# A helical minibinder on the sheet of a DUF4440 protein

The surface this binder covers is a stretch of β-sheet, with an adjoining loop, on a DUF4440 domain-containing protein from Rhodobacterales. Aromatic and sulfur-containing side chains lie there among charged and polar ones. The binder, 66 residues long, lays two helices across it.

Target sequence: MALSGIEKLNVWQKAFSTGDTSEVANMLDEDYVFESTEGNNETKSEVLGWVAEGGHSIGDFKIYHEDDNVICGRHSYKQEGEPEWQVMFFARFENNKCKFWKVHGGVKN

Starting binder: MSREERRENLREARRLLRQYLREFMRRRRRRRENGSSSGDDDDEDRRVYRHMRDLYALIVRVIARQ

Co-folded model of the target and the binder:
């Protein structure tokens, strides 16, 4: 059963807040790529690794567009001891698995 | 999603892009003023700019097609 865009973001939020990455891992393709604000790419295992360390959160979700294969929008991002960020994102899904997730953001203000 | 909502989302995405471009240029200028510019820094700057541009283009494309 396909998740809505907000439900997909909630899967990430839960992983960030609890460090339990099992649900987000099920959502990601084995060849998943995360493309960060600095233009660096991370593999599925690399992303799950730092998410599991904890100390991260996202919120303030807004979906600009969603369909069967794409979601995009913006959300906040907070890491312990750091200022809050505002992030825009674009993610592509095929067969209910996320192929890539691209983000860019900056400090909120 | 209504046509008005899509227009608002497009305006927000453009505003955020402009904010991120200003921040990127500010960081790049500080590096150059501190004498830390190098070939590796220039390559990183090009990658970051391209990434930001490509992300925005993807977002605008899907919003505008609605």
């Amino acid at each position: 059963m396909a998740l809505s865009g907000i439900e997909k973001l909630n899967v990430w939020q839960k992983a960030f807040s609890t460090g339990d990455t099992s649900e987000v891992a099920n959502m990601l393709d084995e060849d998943y790529v995360f493309e960060s604000t600095e233009g660096n790419n991370e593999t599925k295992s690399e992303v799950l690794g730092w998410v599991a360390e904890g100390g991260h959160s996202i919120g303030d979700f807004k979906i600009y567009h969603e369909d069967d294969n794409v979601i995009c929008g913006r959300h906040s991002y907070k890491q312990e001891g750091e200022p809050e960020w505002q992030v825009m994102f674009f993610a592509r899904f095929e067969n209910n698995k996320c192929k890539f997730w691209k983000v860019h953001g900056g400090v909120k203000n | 999603m209504s046509r008005e909502e899509r227009r608002e989302n497009l305006r927000e995405a453009r505003r955020l892009l402009r904010q991120y471009l200003r921040e990127f240029m500010r960081r790049r200028r500080r590096r150059r003023e501190n004498g830390s510019s190098s070939g590796d820094d220039d390559d990183e700057d090009r990658r970051v700019y391209r990434h930001m541009r490509d992300l925005y283009a993807l977002i605008v494309r899907v919003i505008a097609r609605q």

All structures and binding outcomes here are computed, and none is measured in the lab. Each round makes one or more swaps in the template, meaning the best design so far, and is judged against it. Swaps always refer to the binder.

## Helix 2 and the sheet beneath it

Round 1 combines N9Y and H51K, and the pair is computed to be strongly unfavorable. On helix 1, N9 hydrogen-bonds to the backbone of the target's Y64; tyrosine reaches target Y64, C72 and M88 but loses that bond. On helix 2, H51 lies against target residues E35 to T37, G39 and H104, bonding to the S36 and V103 backbones. Lysine trades most of this for a salt bridge with target E38. The binder also shifts, and neither swap can be blamed alone.

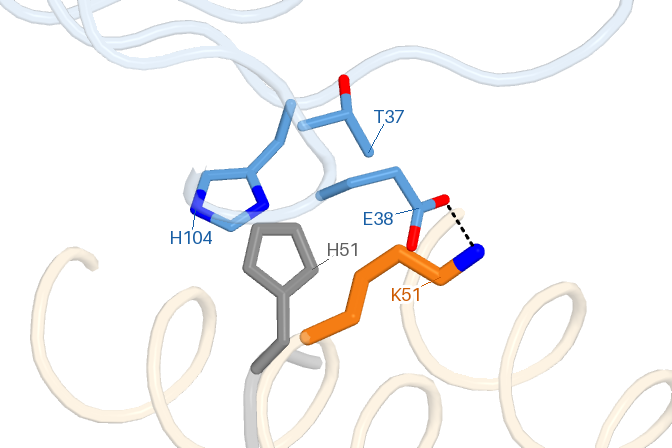
H51K near target T37, E38 and H104, with the old binder overlaid on the new pose, the old side chain gray, the new one orange and target residues blue. Throughout, dashed lines are the polar contacts of just the one model drawn; the text counts only contacts that most of the models share.

In round 2, L55S with Q66D comes out behind in the prediction. L55 sits mid-helix against the target's F89, F90 and K102 to H104. Serine bonds to K102 and still touches H104, but leaves both phenylalanines. At the binder's tail, aspartate gives up the hydrogen bond from Q66 to target H65. Either loss could matter.

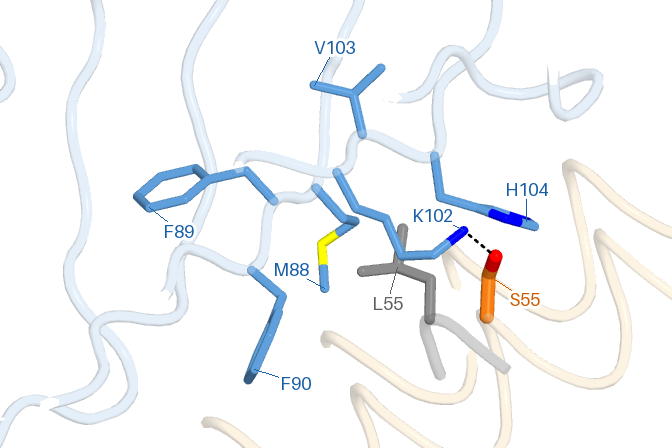
L55S beside target M88 to F90 and K102 to H104.

Round 3 makes the single swap L58V, and the result is expected to be a weaker binder. About a turn beyond position 55, leucine spans the target's F90 and K102, whereas valine meets only F90. Shorter reach may be the cause, although valine's lower preference for helices could contribute.

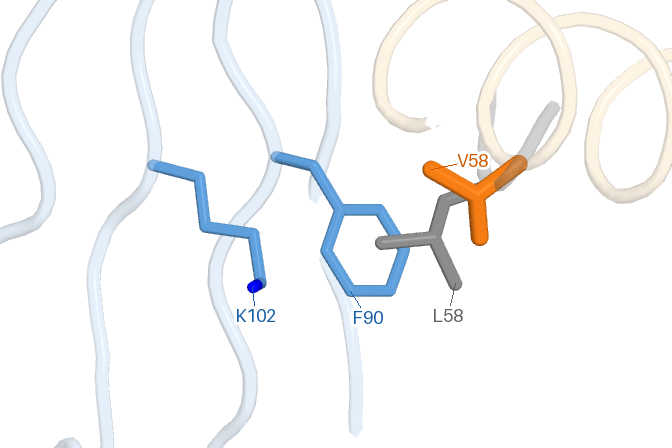
L58V with target F90 and K102.

The swaps of round 4, L55E and I59L, leave the design much less likely to bind, by the model. No reliable placement of the binder emerges, so there are no new contacts to read. In the template, I59 rests on target C72, M88 and F90, next to the patch under L55. Burying glutamate's charge there is the likelier problem, but the swaps are not tested separately.

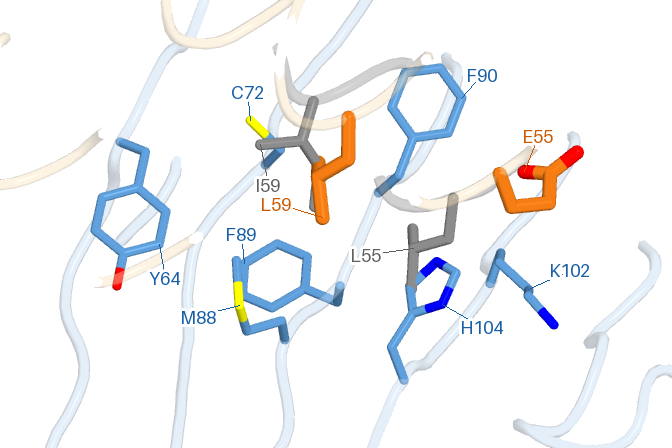
L55E and I59L with target Y64, C72, M88 to F90, K102 and H104.

## Around Y64 and along helix 1

Round 5 tries I63L, with essentially no change in predicted binding. Near the end of helix 2, both isomers lean on the target's Y64, so this contact seems indifferent to where the side chain branches. The template stays.

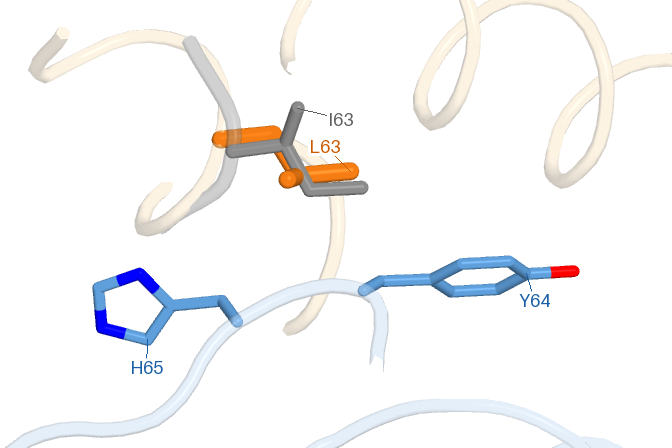
I63L beside target Y64 and H65.

R27Q, in round 6, is also computed to be neutral. Neither arginine nor glutamine at this helix 1 position makes lasting contact with the target, which probably explains why removing the charge matters little.

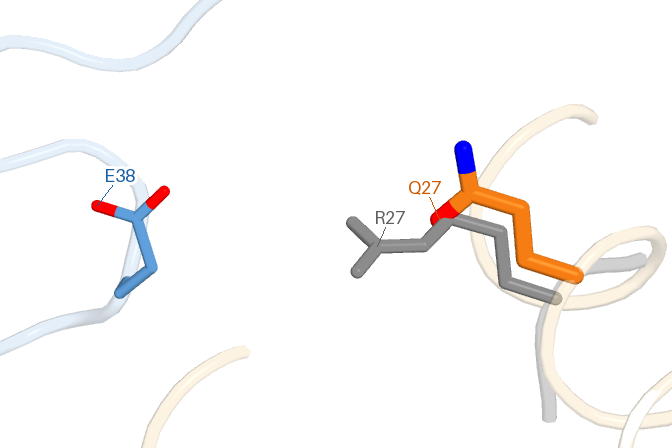
R27Q with target E38.

Round 7 brings N9Q, which the calculation heavily disfavors. The model can no longer settle on a bound arrangement. Glutamine keeps the amide but adds a methylene, and that may spoil the geometry of the hydrogen bond to the target's Y64 backbone. Tyrosine in round 1 also lacks this bond, which fits a need for asparagine's particular reach.

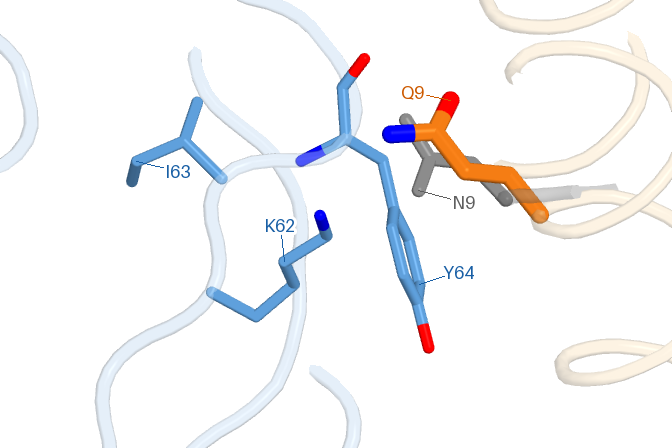
N9Q beside target K62, I63 and Y64.

With E12K, round 8 falls far behind in the prediction. About a turn along from N9, E12 hydrogen-bonds to the target's Y64 and forms a salt bridge with its R74. Lysine still lies against Y64 but makes neither polar interaction. Bringing a positive charge toward the arginine plausibly adds to the cost.

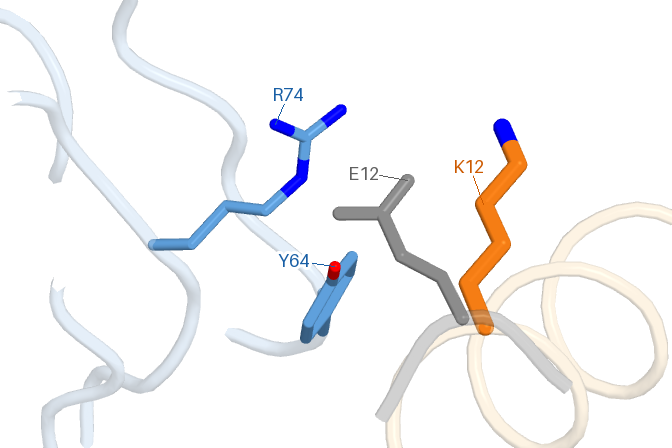
E12K with target Y64 and R74.

## The strands carrying C72, R74 and M88

Round 9 tests I59V and comes out level in the prediction. Valine retains isoleucine's contacts with target C72, M88 and F90 and also meets Y64, while the binder's Y20 gains hydrogen bonds to the backbones of target M88 and H104. These extra contacts bring no clear advantage, and isoleucine stays.

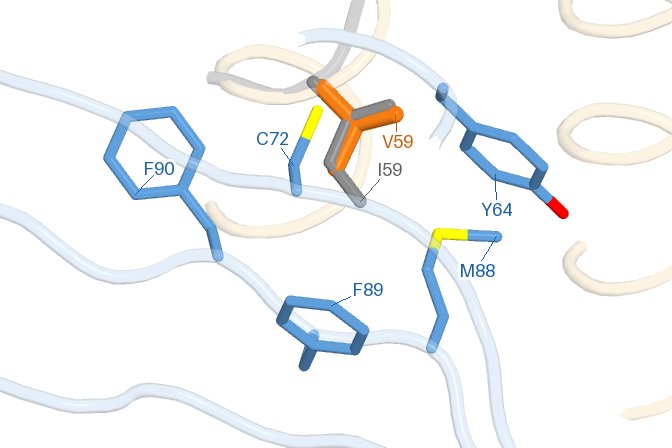
I59V among target Y64, C72 and M88 to F90.

Round 10 pairs Y20T with I59Y, and expected binding is about unchanged. On helix 1, Y20 bonds to the target's Q86 backbone and covers M88 and H104 to G106. Threonine keeps G105 and G106 and bonds to H104, but leaves Q86 and M88. The new Y59 retains the old contacts, adds target Y64 and F89, and bonds to the G73 and F89 backbones. A gain may be offsetting a loss, or both swaps may be harmless; neither is kept.

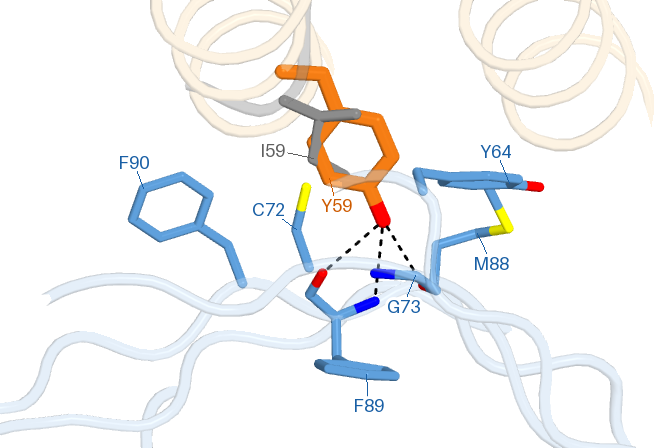
I59Y with target Y64, C72, G73 and M88 to F90.

In round 11, E12G is computed to be unfavorable. Glycine only grazes target Y64 and offers nothing to R74. Since it adds no positive charge, the result suggests that glutamate's own interactions are useful, though glycine may also loosen the helix.

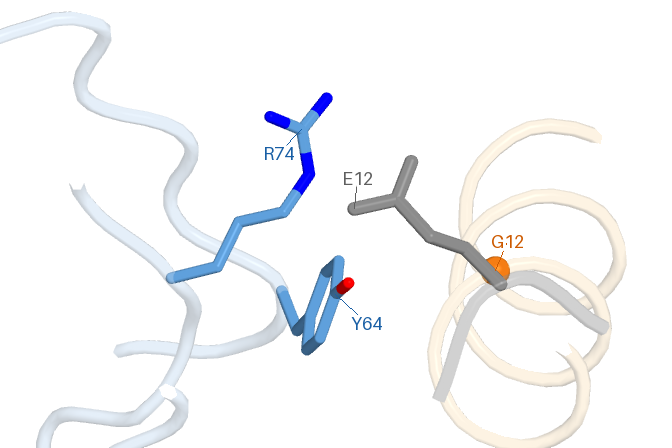
E12G beside target Y64 and R74.

## The K102 and H104 strand

Round 12 joins D54T and L55I, and the calculation favors the pair. Neither aspartate nor threonine at 54 holds a consistent contact in this comparison. Isoleucine meets target F89 and K102 to H104, much as leucine does, though F90 drops out here. Elsewhere, binder H51 gains a bond to target E35. The contacts do not clearly explain the gain or assign it to either swap. Both enter the template.

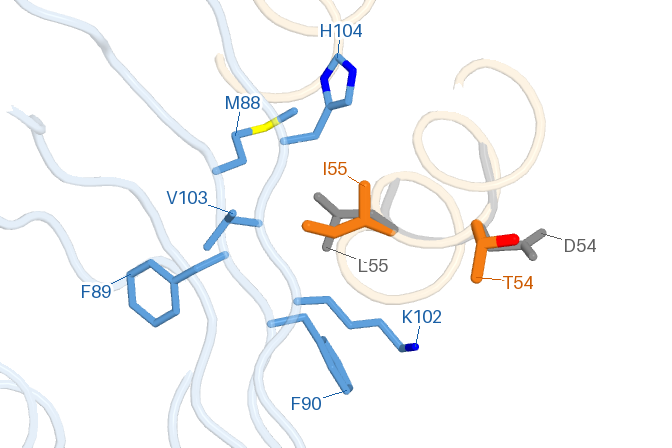
L55I and D54T near target M88 to F90 and K102 to H104.

Round 13 adds H51S, and this design is expected to be a stronger binder. Serine gives up histidine's broad contact with the target's E35 to G39 region and hydrogen-bonds instead to the T37 backbone, K102 and H104. A small hydroxyl may suit this polar spot better than a ring and let the helix settle closer. Binder Y20 also gains backbone bonds to target M88 and H104, though these bring no benefit in round 9. S51 is carried forward.

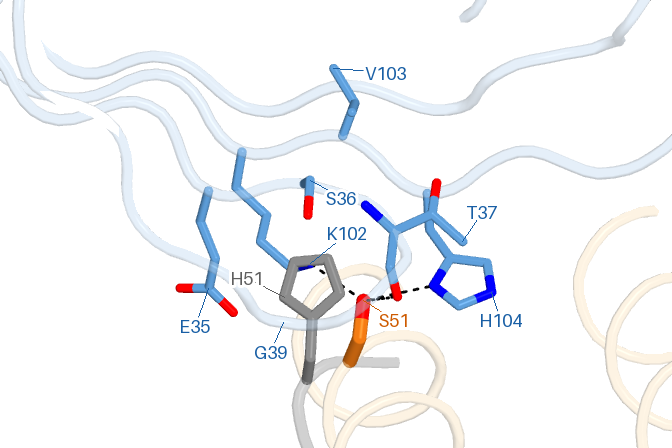
H51S among target E35 to T37, G39 and K102 to H104.

After I55A, in round 14, binding is far less likely, by the model. In the current template, isoleucine touches target M88, F89, F90, K102 and H104. Alanine keeps only K102 and H104, and binder Y20 loses its hold on M88 as well. Tested alone, this swap argues that position 55 needs hydrophobic bulk, in line with the serine and glutamate rounds.

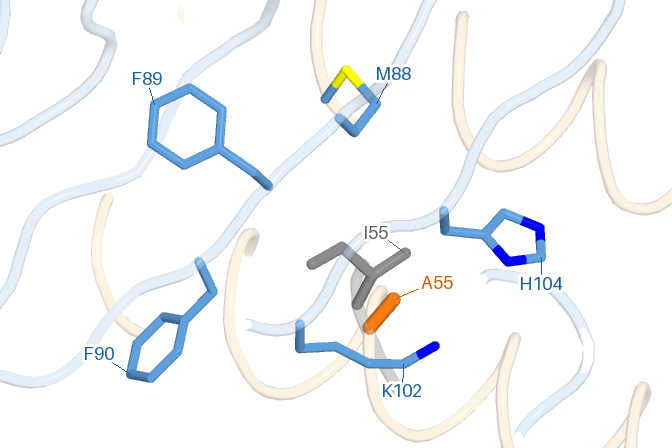
I55A with target M88 to F90, K102 and H104.

## Helix 1 and the T37 loop

Round 15 repeats E12K on the updated template, and it is disfavored by the calculation. Again the hydrogen bond to target Y64 and the salt bridge with R74 disappear, and the lysine now sits near the like charge of target K62. The penalty is smaller than in round 8, perhaps because the revised helix 2 compensates in part.

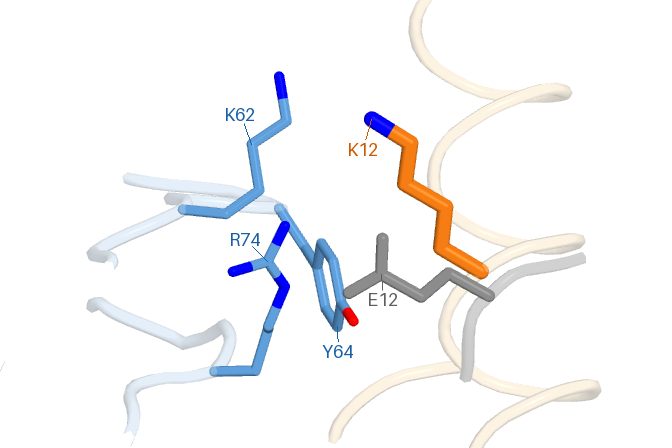
E12K near target K62, Y64 and R74.

Round 16 introduces A13F, which is computed to be very unfavorable. Alanine on helix 1 just brushes the target's Y64 and M88, and phenylalanine presses against both. Meanwhile, binder Y20 loses its backbone bonds to target M88 and H104, and binder I55 loses target F90. The ring may act as a wedge, making contacts of its own while unseating others.

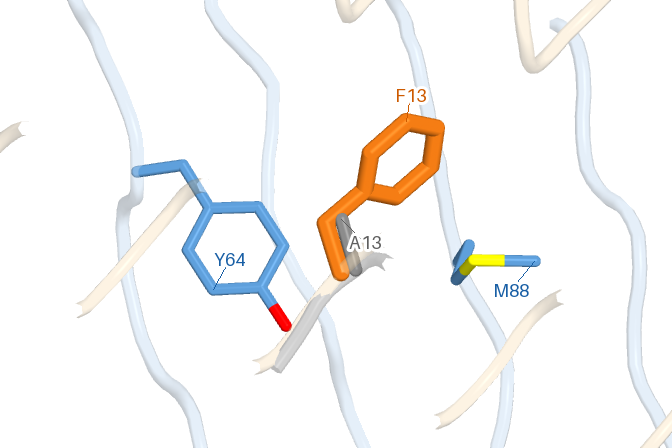
A13F against target Y64 and M88.

In round 17, E23D with S51T comes out behind in the prediction. On helix 1, E23 hydrogen-bonds to the backbone of target V107, which the shorter aspartate fails to reach. Threonine at 51 keeps the bonds to the target's T37 backbone and H104 and adds close contact with T37, but loses K102. Binder E44 also ends up near the like-charged target E38. The cost cannot be divided between the swaps.

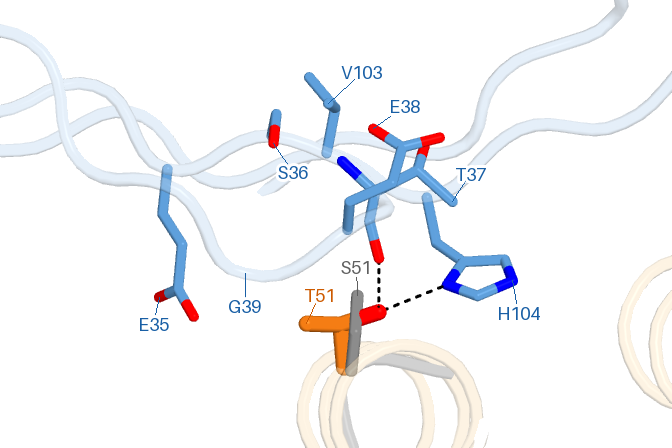
S51T among target E35 to G39, V103 and H104.

## The whole interface

The best design is the template from round 13, carrying H51S, D54T and L55I. It is predicted to bind much better than the starting design, and its interface is modelled with confidence.

Final binder: MSREERRENLREARRLLRQYLREFMRRRRRRRENGSSSGDDDDEDRRVYRSMRTIYALIVRVIARQ

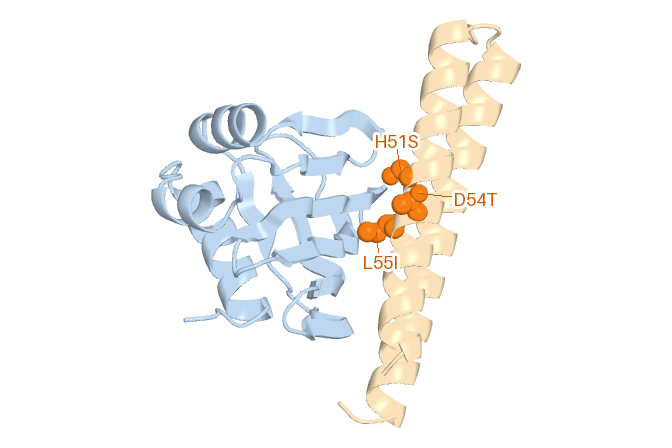
The final complex, with the target pale blue, the binder pale orange and the side chains that differ from the start shown as orange spheres.

The predictions favor a hydrophobic face on helix 2 over the target's M88, F89 and F90. Binder position 55 needs a substantial nonpolar side chain, isoleucine in the best design, and 58 prefers leucine to valine. Positions 59 and 63 are more forgiving, accepting valine and leucine respectively. Beside this core, serine is favored at 51, where it links the target's T37 loop to K102 and H104. T54 lies against K102 in the final model, but its separate value is unknown.

On helix 1, the predictions favor asparagine at 9 for the target's Y64 backbone, glutamate at 12 for Y64 and R74, and a small residue at 13. Y20 and E23 supply further hydrogen bonds to the target's backbone, though neither is tested alone. What the calculations advise against is lengthening the side chain at 9, removing or reversing the charge at 12, crowding 13 with a ring, and making 55 small or, probably, charged.